Substitutions in a nanobody modelled against a glycoside hydrolase family 19 domain

The starting design was a 112-residue nanobody placed against helices and loops of a glycoside hydrolase family 19 catalytic domain-containing protein. All structures were computer models, and binding effects were predicted from their interfaces rather than measured.

Target sequence: MPITEQQLLQVLPKARTVAGIFLPALNRAMVRWKIDSRLRAAAFLAQIGHESGQLRVLVENLNYSADALVRTWPSRFTAETAPAYARQPEKIGNRVYSGRMGNGPESSGDGWRYRGRGLIQLTGRDNYRAAGAALGLPLEDRPELLEQAEHAALSAAWWWANHGLNELADAGRIQDIGSIINTGKPGRVPHGAAERKALYDIAVRVLA

Starting nanobody: EVQLVESGGGLVQAGGSLRLSCVASGIDIKHIIMAWYRQPPGNERDWVATIVGTETAYADSVKGRFTVSRDNAKNTLYLQMNSLEPEDTATYYCWDAEFDIWGQGTLVTVSS

Folding the sequences together gives this model.
Amino acid sequence: MPITEQQLLQVLPKARTVAGIFLPALNRAMVRWKIDSRLRAAAFLAQIGHESGQLRVLVENLNYSADALVRTWPSRFTAETAPAYARQPEKIGNRVYSGRMGNGPESSGDGWRYRGRGLIQLTGRDNYRAAGAALGLPLEDRPELLEQAEHAALSAAWWWANHGLNELADAGRIQDIGSIINTGKPGRVPHGAAERKALYDIAVRVLA
Amino acid sequence: EVQLVESGGGLVQAGGSLRLSCVASGIDIKHIIMAWYRQPPGNERDWVATIVGTETAYADSVKGRFTVSRDNAKNTLYLQMNSLEPEDTATYYCWDAEFDIWGQGTLVTVSS
Repeated sequence: MPITEQQLLQVLPKARTVAGIFLPALNRAMVRWKIDSRLRAAAFLAQIGHESGQLRVLVENLNYSADALVRTWPSRFTAETAPAYARQPEKIGNRVYSGRMGNGPESSGDGWRYRGRGLIQLTGRDNYRAAGAALGLPLEDRPELLEQAEHAALSAAWWWANHGLNELADAGRIQDIGSIINTGKPGRVPHGAAERKALYDIAVRVLA
Repeated sequence: EVQLVESGGGLVQAGGSLRLSCVASGIDIKHIIMAWYRQPPGNERDWVATIVGTETAYADSVKGRFTVSRDNAKNTLYLQMNSLEPEDTATYYCWDAEFDIWGQGTLVTVSS
């Protein structure tokens, strides 16, 4: 269902500077992918708000310290190896996403090229290819297109619908929605669960 | 460290033009959302223009007269200001959405 700029800013107050750009894109994307009820829209806004820093971050920042690399990816870094990557986003991306989600080896550059973009942080070569096919955009060849507000909104709404999240929103299963976005599976406690829930509660009230 | 440094301000007569620059260091502005704000003397900071990817938006008071753009090779955000009016007198700031960093500002004075 279409939302107003006032409603968007009541849910996502930090989006004030970008709302004029994102609002029309979000409304078109929600109509296209059937995010067309109060509960669906509230859940969608809460999740994209959490994932994108309230519409202010479209591209994953991989500028990790050595300690943060070890904490975040202990299977990829040790205290001995992490300093060689610290504060080097491209090297980090190619290391942490190598051989995953259809990415080639670290030397291919795929991890950095297909790093997280858009309002739900679409990541990985296979995911960019699938989104491109569904949306009619050359995303595998030009992944940076997801840095535009229209494509960021459309890909997020497509991904949402393609993963059955409209139906989970109808059932009030908000933690499962966050779990699927964060971990790929239902039934987990997602990172940022409290923030996602708080945004949802506000959005339900605002969209009444 | 992330730093934004504005320049290009000055005194201009009404009807004139200025181009403001904001040079960024410590971040790659190609991938981030950026904006211009202005603070008229004795007033609050007001939003002027935003850029997201290649898309732009403007406050009603400047629409049609101001253009925000960026040169990714120079890591520089621009504000082209045409048909300046005395009401445009302000300190102009660039802002980065990801880190919530502000520049020091550059003063624009438009005389009648």

Numbering runs sequentially along each chain rather than by an antibody scheme, and residues are the binder's unless labelled as the target's. CDR2 lay over target Ile21 and Phe22, with framework Tyr37 and Trp47 against target Thr17. CDR1 reached target Val18, Arg115 and Glu147, while CDR3 met the target loop from Arg56 to Asn61. Each round was compared with the working design, the best obtained up to then.

Round 1. In CDR3, glutamate 98, which contacted target Val57 and hydrogen-bonded to target Asn61, was changed to glutamine, and phenylalanine 99, which grazed that asparagine, to tyrosine. The modelled interaction got stronger, and both substitutions were kept. Gln98 retained the valine contact, while Tyr99 took over the hydrogen bond, plausibly through its added hydroxyl. Ile33 also gained target Leu58.

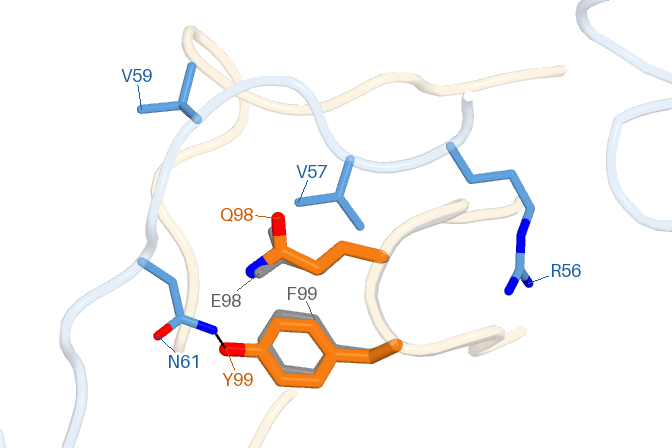
Glutamate 98 to glutamine and phenylalanine 99 to tyrosine near target Val57 and Asn61, with old side chains gray, new ones orange and target residues blue. The close-ups each come from a single predicted structure, whose polar contacts are dashed; the text counts only contacts that most of the models share.

Round 2. The substitutions were valine 52 to tyrosine, glycine 53 to asparagine and glutamine 98 to arginine. The valine had rested on target Ile21, Phe22 and Ala149, the glycine had brushed target Glu147, and the glutamine had met target Val57. The variant was a far poorer predicted binder and was dropped. It could not be placed reliably; crowding in CDR2 was one possible cause.

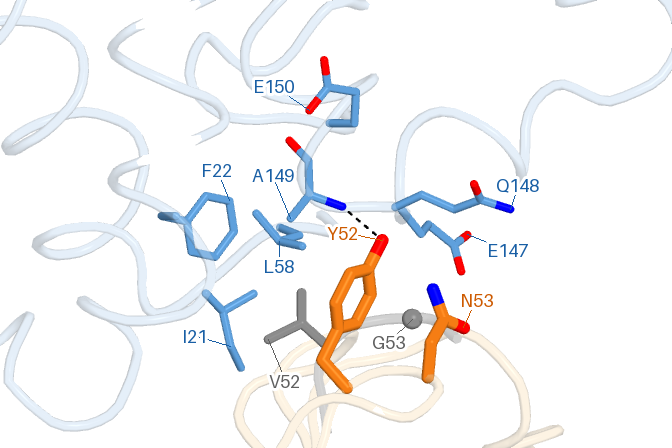
Valine 52 to tyrosine and glycine 53 to asparagine near target Ile21, Phe22 and Glu147.

Round 3. Alanine 97, against target Arg56, was changed to arginine, and tyrosine 99, bonded to target Asn61, to aspartate. The pair was predicted to be deleterious and was discarded. Yet Arg97 hydrogen-bonded to the backbone of target Lys14, Gln54 and Leu55, and Asp99 kept the asparagine bond. These contacts did not explain the decline.

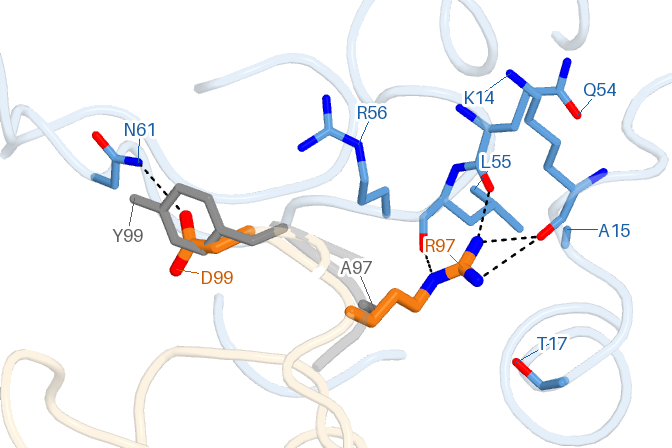
Alanine 97 to arginine and tyrosine 99 to aspartate near target Lys14, Arg56 and Asn61.

Round 4. Threonine 50 in CDR2, which hydrogen-bonded to target Thr17 and leaned on target Ile21, was changed to asparagine. The modelled interaction got much weaker, so threonine stayed. No dependable pose emerged. Threonine offers both a hydroxyl and a methyl, a combination that probably suited this partly polar, partly nonpolar spot.

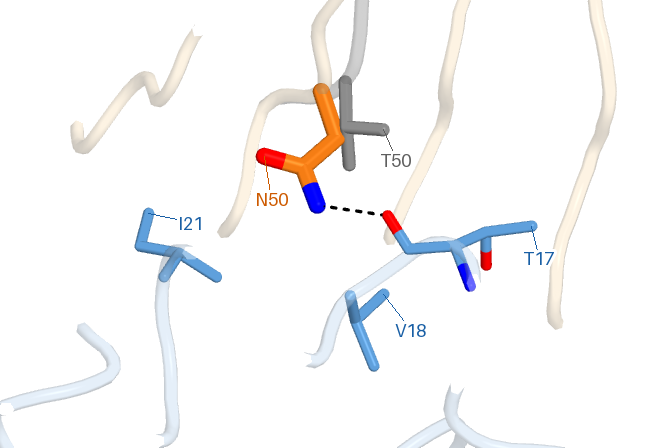
Threonine 50 to asparagine near target Thr17 and Ile21.

Round 5. Glycine 53, in marginal contact with target Glu147, was changed to serine. This gave a better predicted binder, which became the working design. Ser53 sat against target Glu147 and Gln148, and Glu55 also gained contact with the latter. A small polar side chain apparently filled space beside these polar residues.

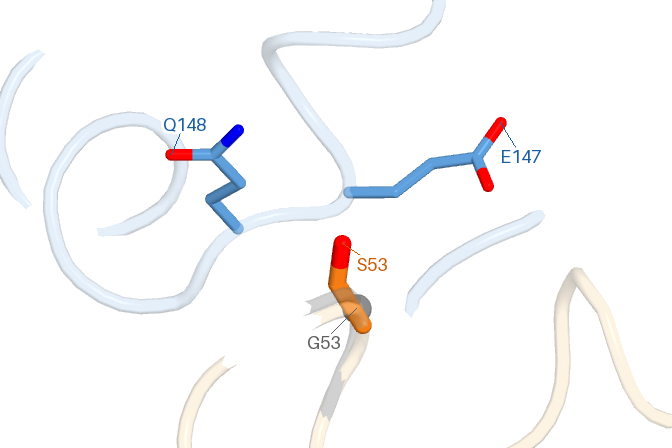
Glycine 53 to serine beside target Glu147 and Gln148.

Round 6. Isoleucine 33 in CDR1, which spanned target Val18, Arg56 and Leu58, was changed to valine. The modelled interaction weakened, and isoleucine was retained. Val33 reached only the leucine, and His31 lost its hydrogen bond to target Arg115. One carbon shorter, valine seemed unable to bridge the whole patch.

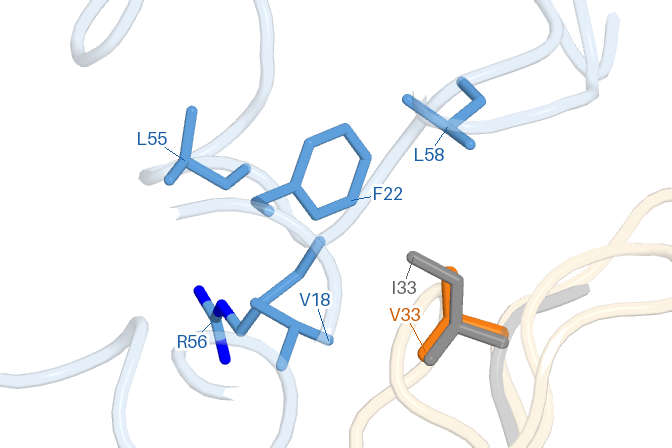
Isoleucine 33 to valine near target Val18, Arg56 and Leu58.

Round 7. Valine 52, seated on target Ile21 and Phe22, was changed to tryptophan. Predicted to be strongly deleterious, the substitution was rejected. The binder's position became uncertain, as with the tyrosine-containing variant of round 2, suggesting too little room for a large ring.

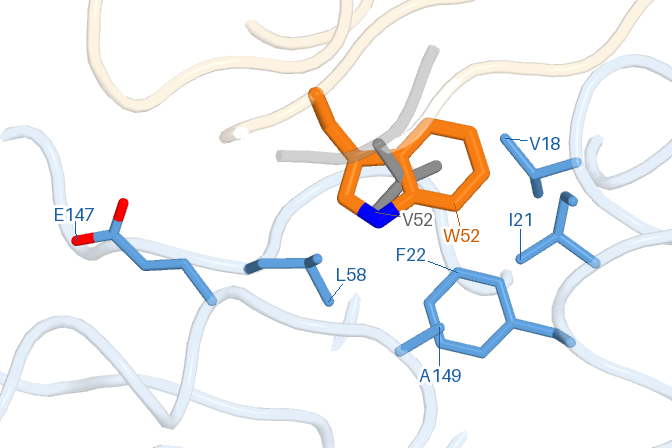
Valine 52 to tryptophan near target Ile21 and Phe22.

Round 8. This round combined histidine 31 to leucine, glutamate 55 to asparagine and glutamine 98 to arginine. The histidine had hydrogen-bonded to target Arg115 and Glu147, the glutamate to the backbone of target Ala149, and the glutamine had touched target Val57. A far poorer predicted binder resulted and was set aside. No trustworthy pose was found. Leucine could not supply the histidine's hydrogen bonds, although its effect was not isolated.

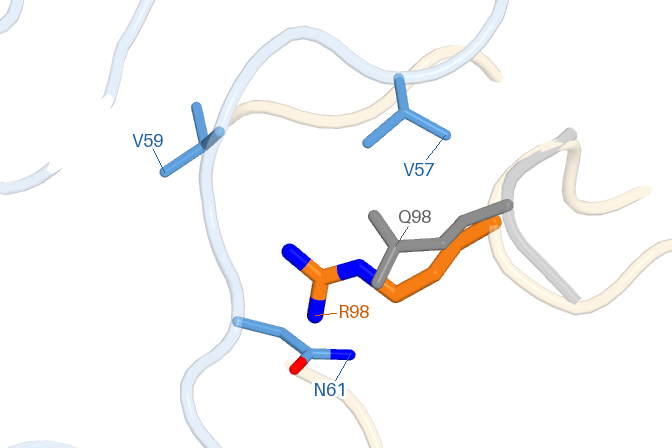
Glutamine 98 to arginine near target Val57 and Asn61, with the variant overlaid on the earlier design's pose.

Round 9. Valine 52, on target Ile21 and Phe22, was changed to alanine, and glutamate 55, on target Ile21, Gln148 and Ala149, to aspartate. The modelled interaction got weaker, and neither was kept. Ala52 only skimmed the isoleucine; Asp55 held its backbone bond to target Ala149 but lost Gln148. Reduced nonpolar contact at position 52 was a plausible contributor.

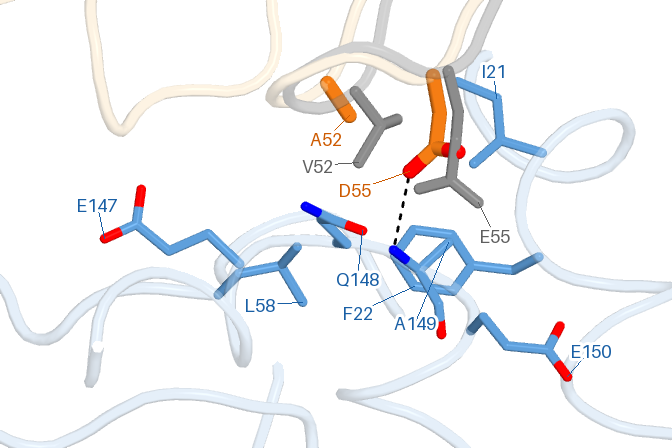
Valine 52 to alanine and glutamate 55 to aspartate near target Ile21, Phe22 and Ala149.

Round 10. The substitutions were isoleucine 33 to glycine, threonine 50 to asparagine and alanine 57 to glycine. Between them, the old residues had covered target Thr17, Val18, Ile21, Arg56 and Leu58. The set was predicted to be highly deleterious and was abandoned. Its placement was unreliable, as with Asn50 alone, so the glycines' effects could not be judged.

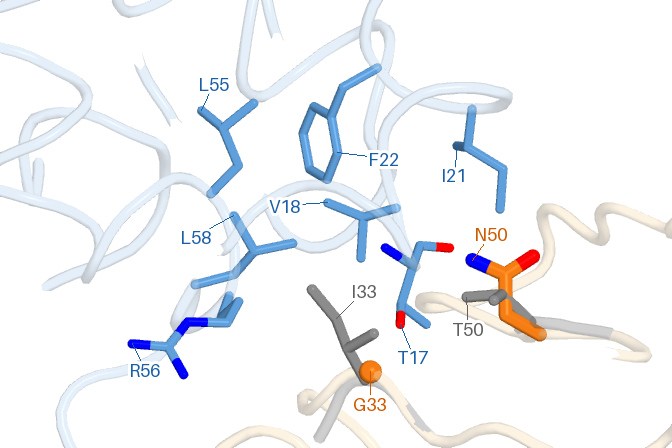
Isoleucine 33 to glycine and threonine 50 to asparagine near target Thr17, Val18 and Ile21, with the variant superimposed on the earlier design's pose.

Round 11. Histidine 31, which touched target Val59 and hydrogen-bonded to target Arg115 and Glu147, was changed to tyrosine. The variant was a much poorer predicted binder, so histidine remained. Tyr31 lay against the valine and arginine but made neither hydrogen bond. Histidine's compact ring, able to both donate and accept, likely fitted these oppositely charged partners better.

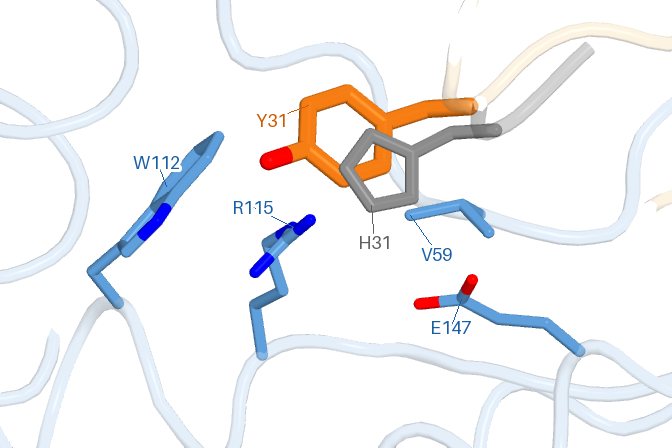
Histidine 31 to tyrosine near target Val59, Arg115 and Glu147.

Round 12. Isoleucine 33 to tryptophan, glutamate 55 to histidine and glutamine 98 to serine were tested together. Their former target contacts included Val18 and Leu58, Ile21 and Ala149, and Val57, respectively. The modelled interaction became far weaker, leaving the working design unchanged. The pose was unresolved; tryptophan's bulk was one candidate cause.

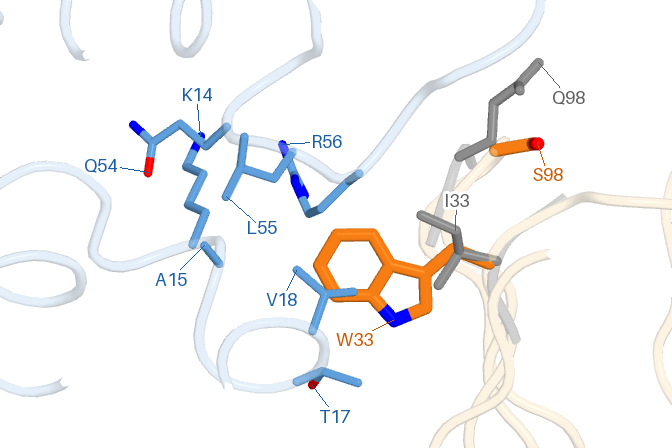
Isoleucine 33 to tryptophan and glutamine 98 to serine near target Val18 and Arg56, with the variant laid over the earlier design's pose.

Round 13. The substitutions were lysine 30 to glutamate, glutamate 55 to asparagine and alanine 57 to aspartate. The lysine had grazed target Glu147, the other two had touched target Ile21, and Glu55 had also met target Gln148 and Ala149. This was a far better predicted binder, and all three were carried forward. Glu30 remained peripheral, Asn55 kept the backbone bond to target Ala149, and Asp57 added contact with target Gly20. Moving negative charge from position 55, near the acidic target Glu150, may have helped, but no substitution could be credited alone.

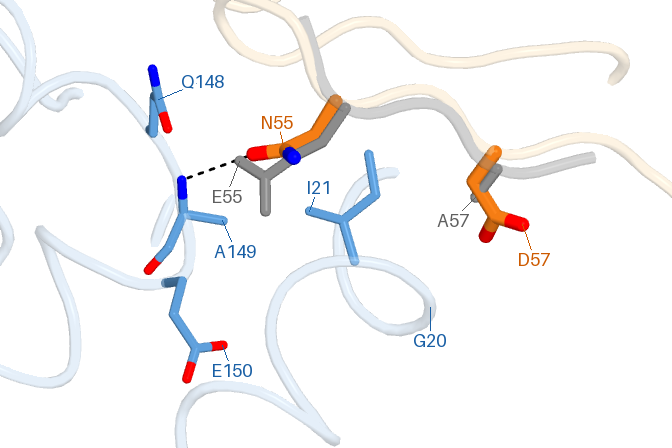
Glutamate 55 to asparagine and alanine 57 to aspartate near target Gly20, Ile21 and Ala149.

Round 14. Isoleucine 33 to valine was joined by serine 53 to glycine and glutamine 98 to leucine. Their respective target partners had been Val18, Arg56 and Leu58; Glu147 and Gln148; and Val57. The modelled interaction weakened sharply, and the variant was dropped. It had no reliable placement. Val33 and Gly53 had each fared worse than their alternatives earlier, so their costs may have accumulated.

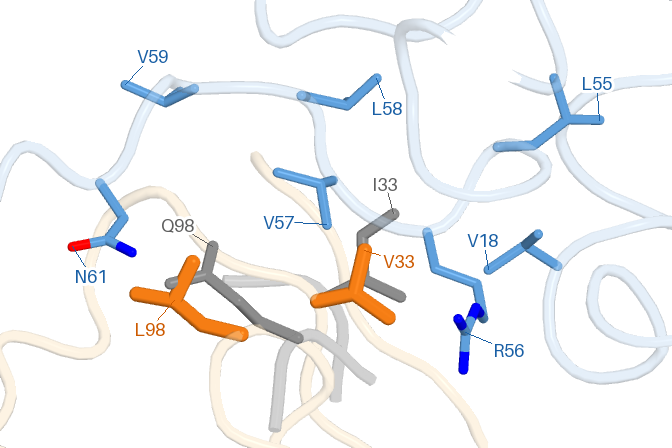
Isoleucine 33 to valine and glutamine 98 to leucine near target Val18, Val57 and Leu58.

Round 15. Aspartate 57, against target Gly20 and Ile21, was changed to asparagine. The prediction was strongly deleterious, so aspartate was kept. Asn57 retained only the isoleucine contact. Since the two side chains are similar in size, charge may have mattered, although no salt bridge was evident to explain so large an effect.

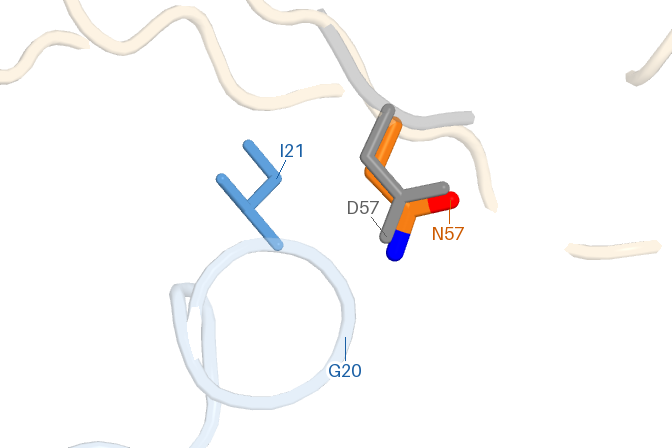
Aspartate 57 to asparagine beside target Gly20 and Ile21.

Round 16. Isoleucine 33, on target Val18, Arg56 and Leu58, was changed to valine, and threonine 54, just reaching target Gln148, to aspartate. The pair made a far poorer predicted binder and was rejected. Val33 lost the leucine, while Asp54 stayed marginal. The decline exceeded that for valine alone in an earlier background, hinting at a cost from the added charge.

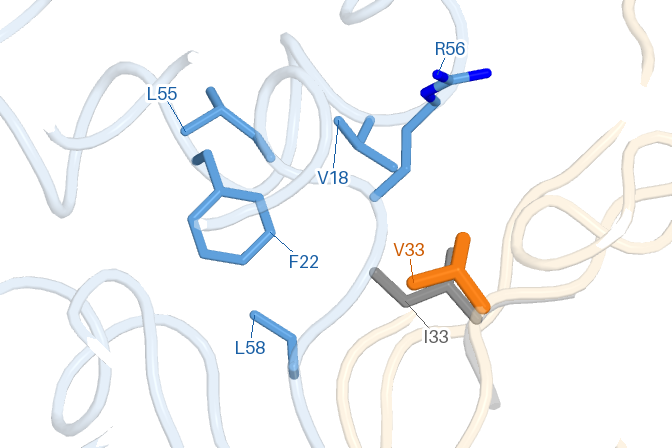
Isoleucine 33 to valine near target Val18, Arg56 and Leu58.

Round 17. Histidine 31, bonded to target Arg115 and Glu147, was changed to proline, and tryptophan 95, against target Thr17, to phenylalanine. The modelled interaction got weaker, and both were discarded. Phe95 preserved its contact, but Pro31 made no lasting one, pointing again to the lost histidine bonds as a likely cost.

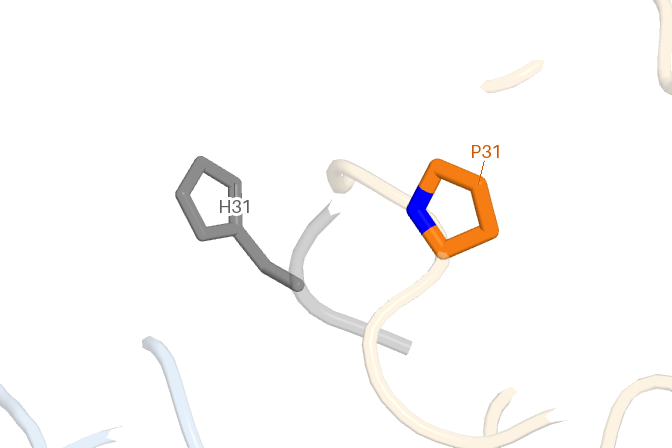
Histidine 31 to proline, with the old binder overlaid on the new pose and no target residue near enough to draw.

Round 18. Isoleucine 33, spanning target Val18, Arg56 and Leu58, was changed to valine, as was alanine 35, which brushed target Thr17. The combination was predicted to be deleterious and was not adopted. Val33 again missed the leucine. Val35 met the threonine, but Tyr37 lost its hydrogen bond there and Trp95 its contact, suggesting that the extra bulk displaced them.

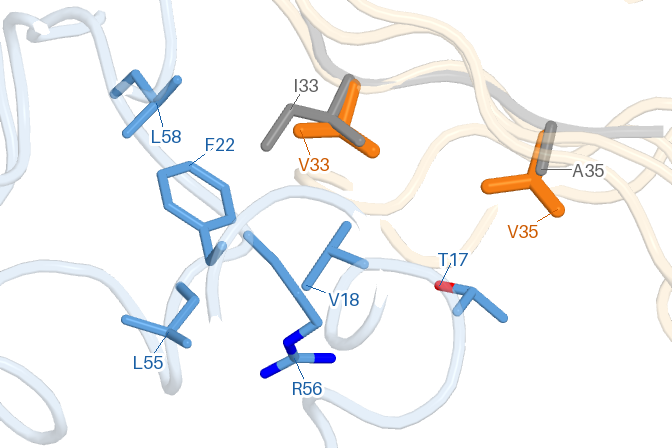
Isoleucine 33 to valine and alanine 35 to valine near target Thr17, Val18 and Leu58.

The best design overall came from round 13 and carried Glu30, Ser53, Asn55, Asp57, Gln98 and Tyr99. It was a far better predicted binder than the starting nanobody, and its interface was modelled with confidence.

Final nanobody: EVQLVESGGGLVQAGGSLRLSCVASGIDIEHIIMAWYRQPPGNERDWVATIVSTNTDYADSVKGRFTVSRDNAKNTLYLQMNSLEPEDTATYYCWDAQYDIWGQGTLVTVSS

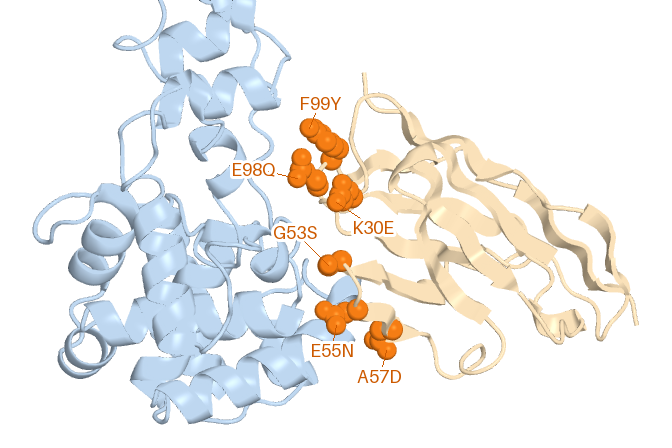
The final complex, with the target pale blue, the binder pale orange and side chains differing from the start as orange spheres.

For this target, the predictions favored medium-sized aliphatic side chains on the nonpolar patches: Ile33 across target Val18, Arg56 and Leu58, and Val52 on target Ile21 and Phe22. They favored His31 hydrogen-bonding to target Arg115 and Glu147, and Thr50 and Tyr37 bonding to target Thr17, with Trp95 alongside. CDR2 did best with a small polar Ser53 by target Glu147 and Gln148 and an acidic Asp57 by target Gly20 and Ile21. Asn55, bonded to the backbone of target Ala149, and Gln98 and Tyr99, meeting target Val57 and Asn61, were supported only in combinations. The predictions argued against shortening Ile33, placing large rings at position 52, replacing His31, and putting asparagine at positions 50 or 57.